The site on this target, a 4-oxalocrotonate tautomerase domain-containing protein from an unclassified Streptomyces, mixes helices with loops and nonpolar side chains with charged ones. A binder must cover the greasy parts without stranding polar groups away from water. The binding effects described here, like the structures behind them, are computed rather than measured.

Target sequence: MPHFTMRVDEAVLDGTTEPFLQTALTDAVGSVFGPELRALAAVDLIGLPAHRRSVGGKAAEGPYPVVVLSLREGAYHLPHLPDAPARLVAAIGEAVGKVLGARAREQLVITLEGVPEGRSGIAGKLV

Starting nanobody (VHH): QVQLVESGGGLVQPGGSLRLSCVASGFTFGFSLSNWFRQAPGKEREFVAGVSGDGGLTYYADSVKGRFTVSRDDAKNTVYLQMNSLKPEDTGVYYCKRFDSDTFRSLWGQGTQVTVSS

Predicted starting complex, target first:
């Protein structure tokens, strides 16, 4: 199951940006992997107050979105999708940019995490 | 300073139409997400419709789907709400809320009154 965690300045998450962010990030997965994997994508949005965020030891200025996408590691190595990591980074950037604009896109940090085979569980079972 | 000004409200009979405009004044690098809200007397402000910065994503409250259309014209720094088949339940003050991509804060307009009554 693809799983997004997005951390951003809490002022961004005001009850109205969330559906647009959730849809845009989910569409980013769909644009690379197609509709079946899109249907399984999950998105968690986490707002942080500015005093709990820092860059280089200084309080973060700006929205500073940090997006982590967690997939099975094999998803990054599919022979028919050799550029999947690069395409995901670009699609996530576009998703953040169209909802939050250029400053958020320019500050965006993306991490693509891979879960090894045998290290995921659903409903109490390894999958 | 950037300000949002709504216009186009008024008194209209049931089944009628209105087009609301929200114009931004002042300097900004631009807005991305742009939304309309409304507030009826004695109720909380509720979401009506919204459009993403590129126009590609739109959202509508269930109560207005098929009757209202949100759109944007970035050359005029304006977002619109076309309201058709108006009902008395649509009565309220309509507010524009736009996300300022430079400050990463949303701005609210002052509101425009829409009254639907026979």
């Amino acid at each position: 199951m693809p799983h997004f965690t997005m951390r951003v300045d809490e002022a961004v998450l005001d009850g109205t940006t969330e559906p647009f962010l959730q849809t845009a990030l989910t569409d980013a997965v769909g644009s690379v992997f197609g509709p079946e994997l899109r249907a399984l994508a999950a998105v968690d949005l986490i707002g942080l107050p500015a005093h709990r965020r820092s860059v280089g030891g200084k309080a973060a200025e700006g929205p500073y979105p940090v997006v982590v996408l967690s997939l099975r590691e094999g998803a990054y190595h599919l022979p028919h999708l050799p550029d999947a990591p690069a395409r995901l980074v670009a699609a996530i950037g576009e998703a953040v940019g169209k909802v939050l604009g250029a400053r958020a896109r320019e500050q965006l940090v993306i991490t693509l995490e891979g879960v090894p085979e045998g290290r995921s569980g659903i409903a109490g079972k390894l999958v | 300073q950037v300000q949002l000004v709504e216009s186009g409200g008024g008194l209209v009979q049931p089944g009628g139409s209105l087009r609301l405009s929200c114009v931004a004044s002042g300097f900004t690098f631009g807005f991305s997400l742009s939304n309309w809200f409304r507030q009826a007397p004695g109720k909380e402000r509720e979401f009506v419709a919204g459009v993403s910065g590129d126009g590609g994503l739109t959202y509508y409250a269930d109560s207005v789907k098929g009757r209202f259309t949100v759109s944007r014209d970035d050359a005029k720094n304006t977002v619109y709400l076309q309201m058709n088949s108006l009902k008395p339940e649509d009565t309220g003050v309509y507010y524009c809320k736009r996300f300022d991509s430079d400050t990463f804060r949303s701005l609210w307009g002052q509101g425009t009154q829409v009254t639907v009554s026979s």

Numbering runs sequentially along each chain, without an antibody scheme. Every swap is in the binder, and target residues are marked as such. At the outset, CDR1 lies against target T16, T17, F20, V99 and L100. CDR2 covers target P19, F20, T23, A24 and K98, while CDR3 reaches target D14 and the stretch from L100 to R103. The start serves as the first working design.

When S32G in CDR1 and F99I in CDR3 are applied, binding is predicted to strengthen. G32 gives up serine's hydrogen bond to the target V99 backbone and its packing on target L100. I99 keeps the contact with target L100 but loses V12. Elsewhere, binder F47 gains packing on target T16, and binder S52 on target K98. Smaller side chains may let the surfaces settle together, though neither swap can be credited alone. This mutant becomes the working design.

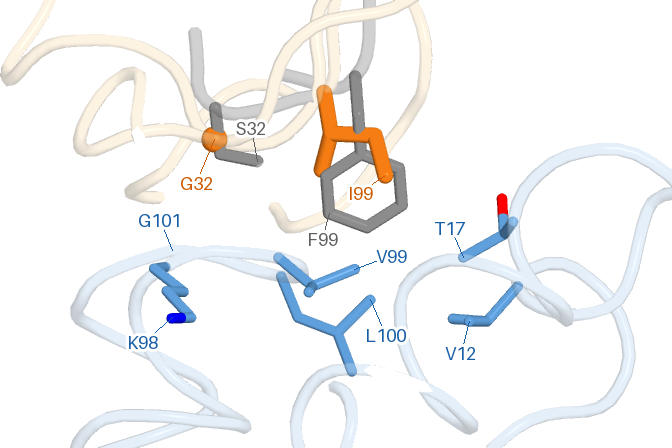
S32G and F99I near target V12, V99 and L100, with old side chains gray, new ones orange and target residues blue, as in every close-up. Here and below, any dashes link polar atoms that lie close in one sampled model; the text goes by what most predictions agree on, which may be fewer bonds.

For the mutant with G32S, L57N in CDR2 and S101N in CDR3, predicted binding strength falls. S32 regains its contacts, but the pose shifts. L57 packs on target F20, T23, A24 and K98, whereas polar N57 only grazes K98, and N101 loses the backbone hydrogen bond to target R103. Stripping the leucine from a largely nonpolar patch is a plausible cause. The swaps are dropped.

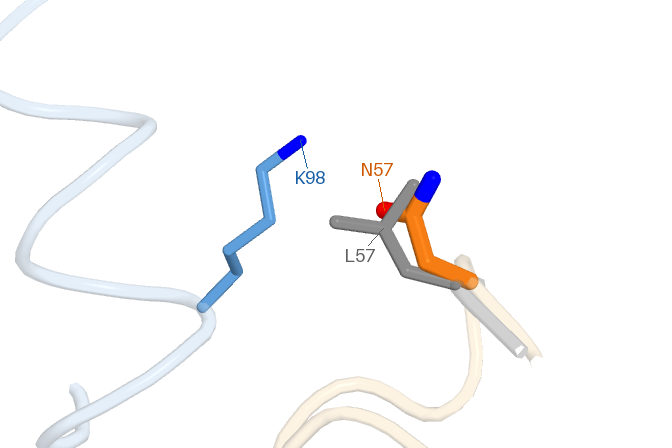
L57N beside target K98, with the old binder laid onto the new pose.

The next mutant combines G50R and G53K in CDR2, and it is expected to bind far more loosely than the working design. No reliable binding mode emerges. G50 sits just against target F20, and G53 forms a backbone hydrogen bond with target K98. Long cationic side chains may not fit at such close approaches, and both glycines stay.

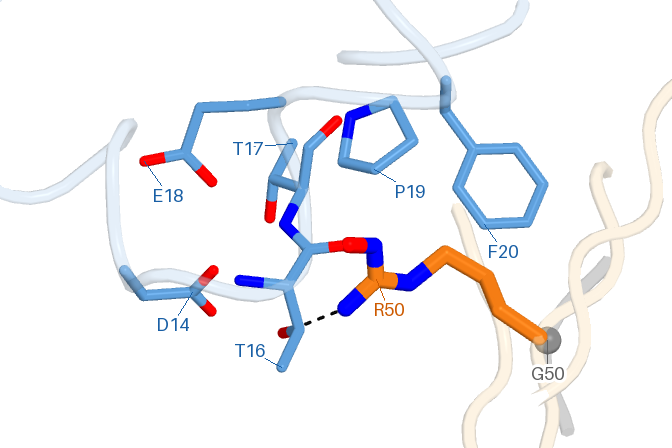
G50R near target T16, T17, P19 and F20.

The computed interface for S52R, D54W and Y59S, all in CDR2, is far worse than that of the working design, and its geometry is uncertain. Before the swaps, S52 packs on target K98, D54 forms a salt bridge with it, and Y59 packs on target P19 and F20 while hydrogen bonding to P19 and T23. The mutant puts a cation beside that lysine, removes its acidic partner and deletes an aromatic ring. Any of these could be costly, and none is kept.

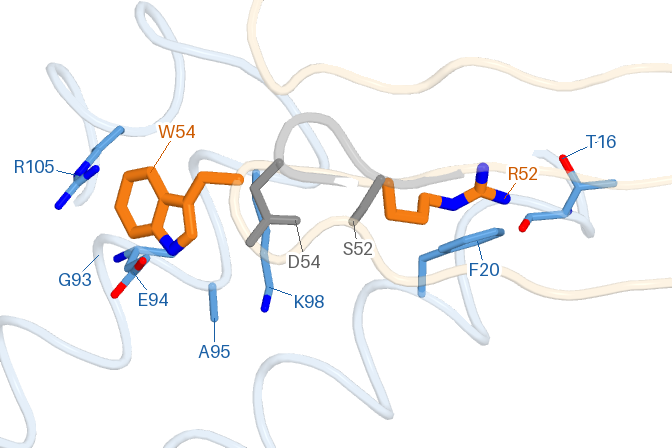
D54W and S52R near target F20, E94 and K98, with the mutant laid onto the earlier pose.

A binder carrying G32S with the CDR3 swaps D102S and S106N outperforms the working design in predicted binding. S32 now hydrogen bonds to the backbones of target V99 and G101 and packs on L100. S102 only brushes target R103, but binder T103 gains a backbone hydrogen bond to that residue, and binder S101 adds bonds to the target A102 backbone. N106 has no lasting contact. This richer network may outweigh the contacts lost with target D9, T16 and G62. All three swaps carry forward.

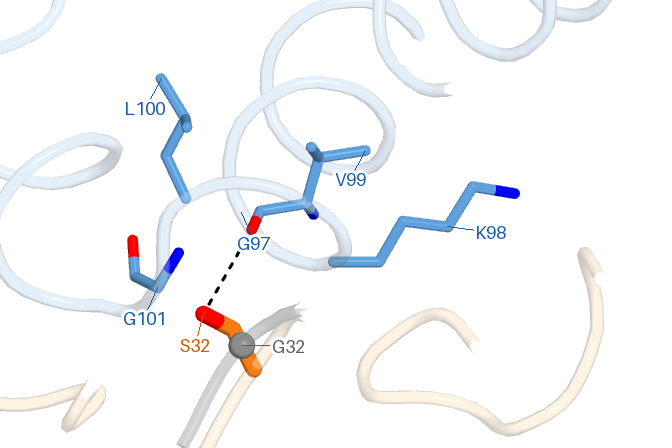
G32S beside target V99, L100 and G101.

With G50R alone, the mutant is predicted to bind much worse. The light contact of G50 with target F20 gives way to a complex that cannot be placed with confidence. Arginine here is thus sufficient to upset the model, probably through crowding, and it is discarded.

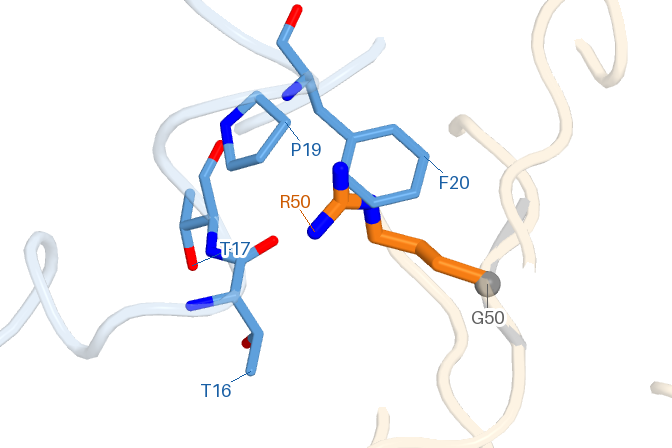
G50R near target T16, T17, P19 and F20, with the mutant laid onto the earlier pose.

When D54R and the CDR3 swap D100S are applied, the hold on the target should weaken. R54 trades the salt bridge with target K98 for one with target E94, and position 100 makes no sustained contact in either form. Binder N35 regains a hydrogen bond to target T16, but binder S32 loses its contacts with target V99, L100 and G101. The new ion pair apparently does not repay these losses, and the working design stands.

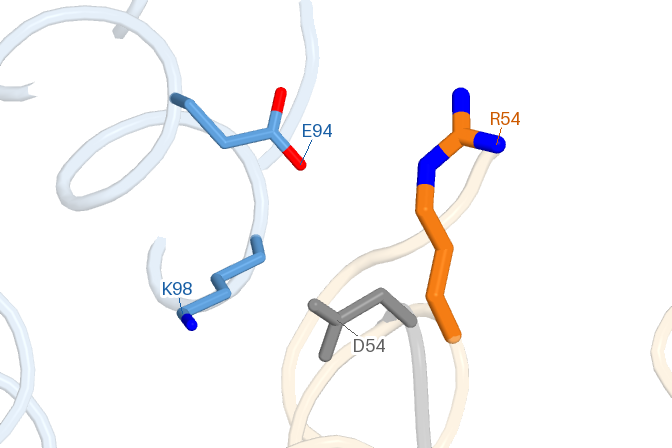
D54R with target E94 and K98.

For the mutant pairing F29G in CDR1 with D54R, modelled affinity drops sharply. R54 again pairs with target E94 and now also approaches the like charge of target R105, while binder I99 loses its packing on target L100. Position 29 has no stable target contact, although glycine could loosen the loop. Neither swap is retained.

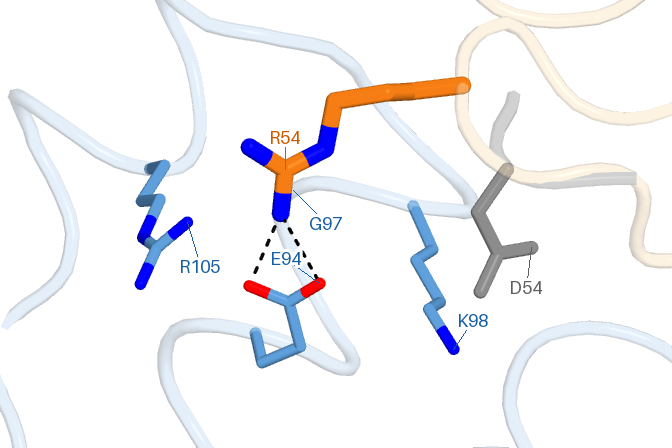
D54R among target E94, G97, K98 and R105.

The mutant combining D54K and S101L is expected to be a far looser binder than the working design, and it finds no dependable pose. Lysine puts a positive charge where D54 pairs with target K98. Leucine adds bulk where S101 hydrogen bonds to the backbones of target A102 and R103. The two effects cannot be separated, and both swaps are dropped.

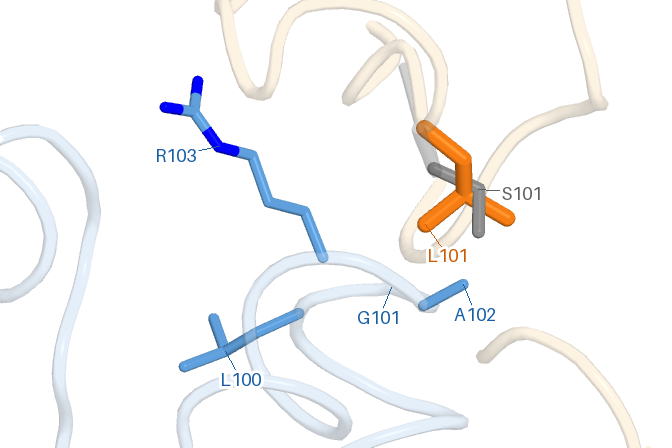
S101L near target L100, G101, A102 and R103, with the mutant laid onto the earlier pose.

The computed interface for S101K alone is far poorer than that of the working design, with no trustworthy placement. Like asparagine and leucine, lysine is larger than serine, which suggests that the close approach to the target A102 and R103 backbone needs a small residue. S101 stays.

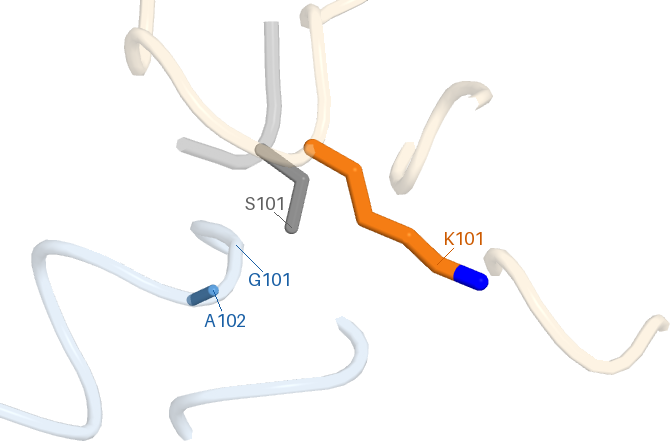
S101K beside target G101 and A102.

A binder carrying L33E in CDR1, L57I and F104Y in CDR3 falls well short of the working design in predicted binding, and its pose is unresolved. Glutamate brings a charge to where L33 packs on target T17, F20 and V99. Isoleucine reshapes the contact at position 57, and tyrosine adds a hydroxyl to a ring lying on target V12, P63, L100 and A104. Burying the charge seems the likeliest penalty, but all three swaps are set aside.

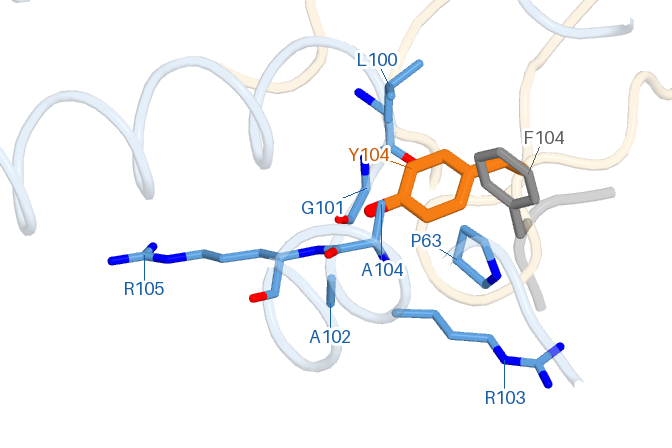
F104Y near target P63, L100 and A104, with the mutant laid onto the earlier pose.

With L33R alone, the mutant is predicted to bind much worse and has no credible docked structure. L33 both packs on target T17, F20 and V99 and makes a backbone hydrogen bond with V99. Mutants with either charge here fare badly, consistent with a need for a nonpolar side chain. The leucine remains.

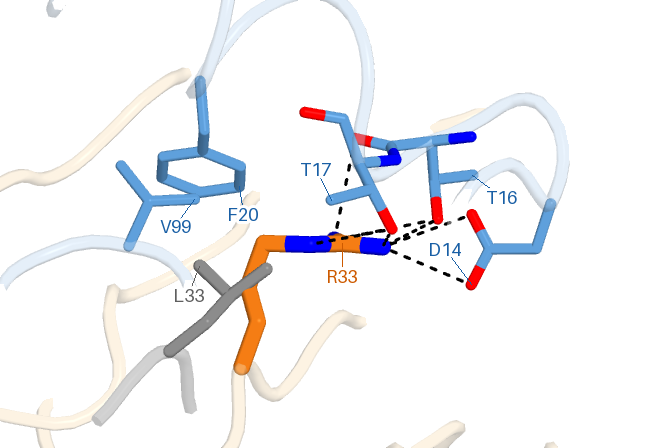
L33R near target T17, F20 and V99.

When N35S in CDR1, G50S and G53S are applied, binding should weaken greatly. S35 still only skims target T16, S50 packs on target F20, and S53 adds contacts with target V99 and L100. However, binder S32 exchanges its hydrogen bonds to target V99 and G101 for one to L100, and binder L33 loses its backbone bond to target V99. The added bulk may push CDR1 out of register. The mutant is not kept.

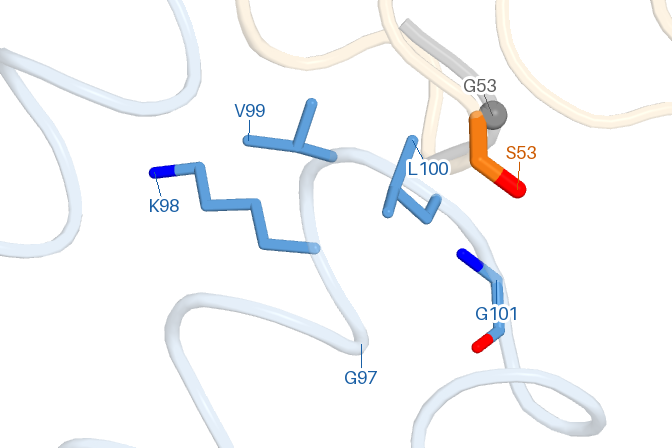
G53S beside target K98, V99 and L100, with the old binder laid onto the new pose.

For the Y59F mutant, predicted binding strength grows. Both rings pack on target P19 and F20, so the contacts do not explain the gain. The tyrosine in the working design no longer makes its earlier hydrogen bonds, and removing an unpaired hydroxyl may lower the cost of shedding water. This mutant becomes the working design.

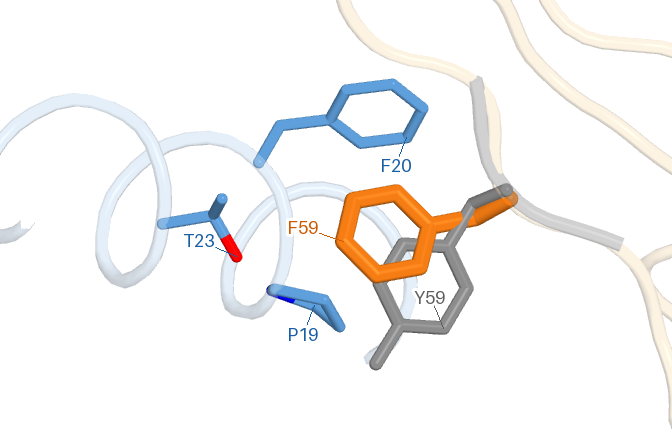
Y59F with target P19, F20 and T23.

The mutant combining N35P with K97P in CDR3 is expected to be a far looser binder than the working design, and no convincing complex forms. Proline can supply neither the hydrogen bond from N35 to target T16 nor the salt bridge from K97 to target D14, and it may distort the supporting strands. Both swaps are dropped.

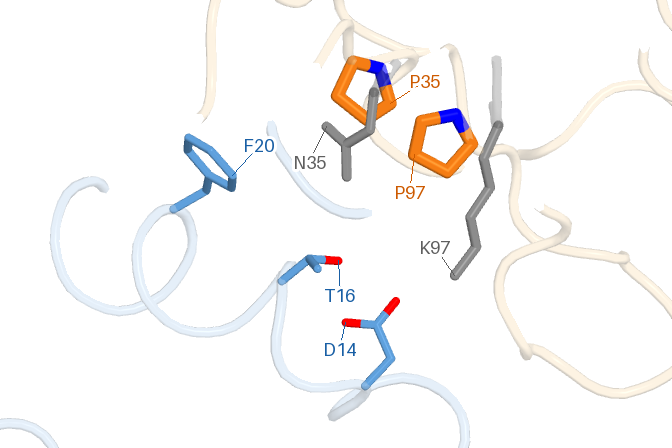
N35P and K97P near target D14, T16 and F20.

The best design is therefore the Y59F mutant, which also differs from the start by F99I, D102S and S106N. It is predicted to bind far better than the start, with a confidently modelled interface.

Final sequence: QVQLVESGGGLVQPGGSLRLSCVASGFTFGFSLSNWFRQAPGKEREFVAGVSGDGGLTFYADSVKGRFTVSRDDAKNTVYLQMNSLKPEDTGVYYCKRIDSSTFRNLWGQGTQVTVSS

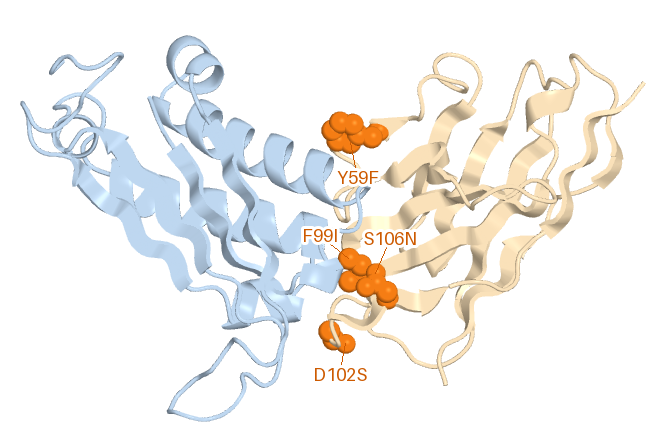
The whole final complex, with the target pale blue, the binder pale orange and side chains that differ from the start as orange spheres.

For this target, the predictions favor nonpolar binder side chains around target F20 (L33, L57 and F59) and against target L100 (I99 and F104). They favor small residues where the chains approach closely, with glycine at binder positions 50 and 53 and serine at 32 and 101 along the target backbone from V99 to R103. The best model also pairs binder D54 with target K98, binder K97 with target D14, and binder N35 with target T16. Single swaps argue most directly against long cationic side chains at binder positions 33, 50 and 101. Combined swaps also suggest avoiding a positive charge at 54, a polar residue at 57 and prolines at 35 and 97.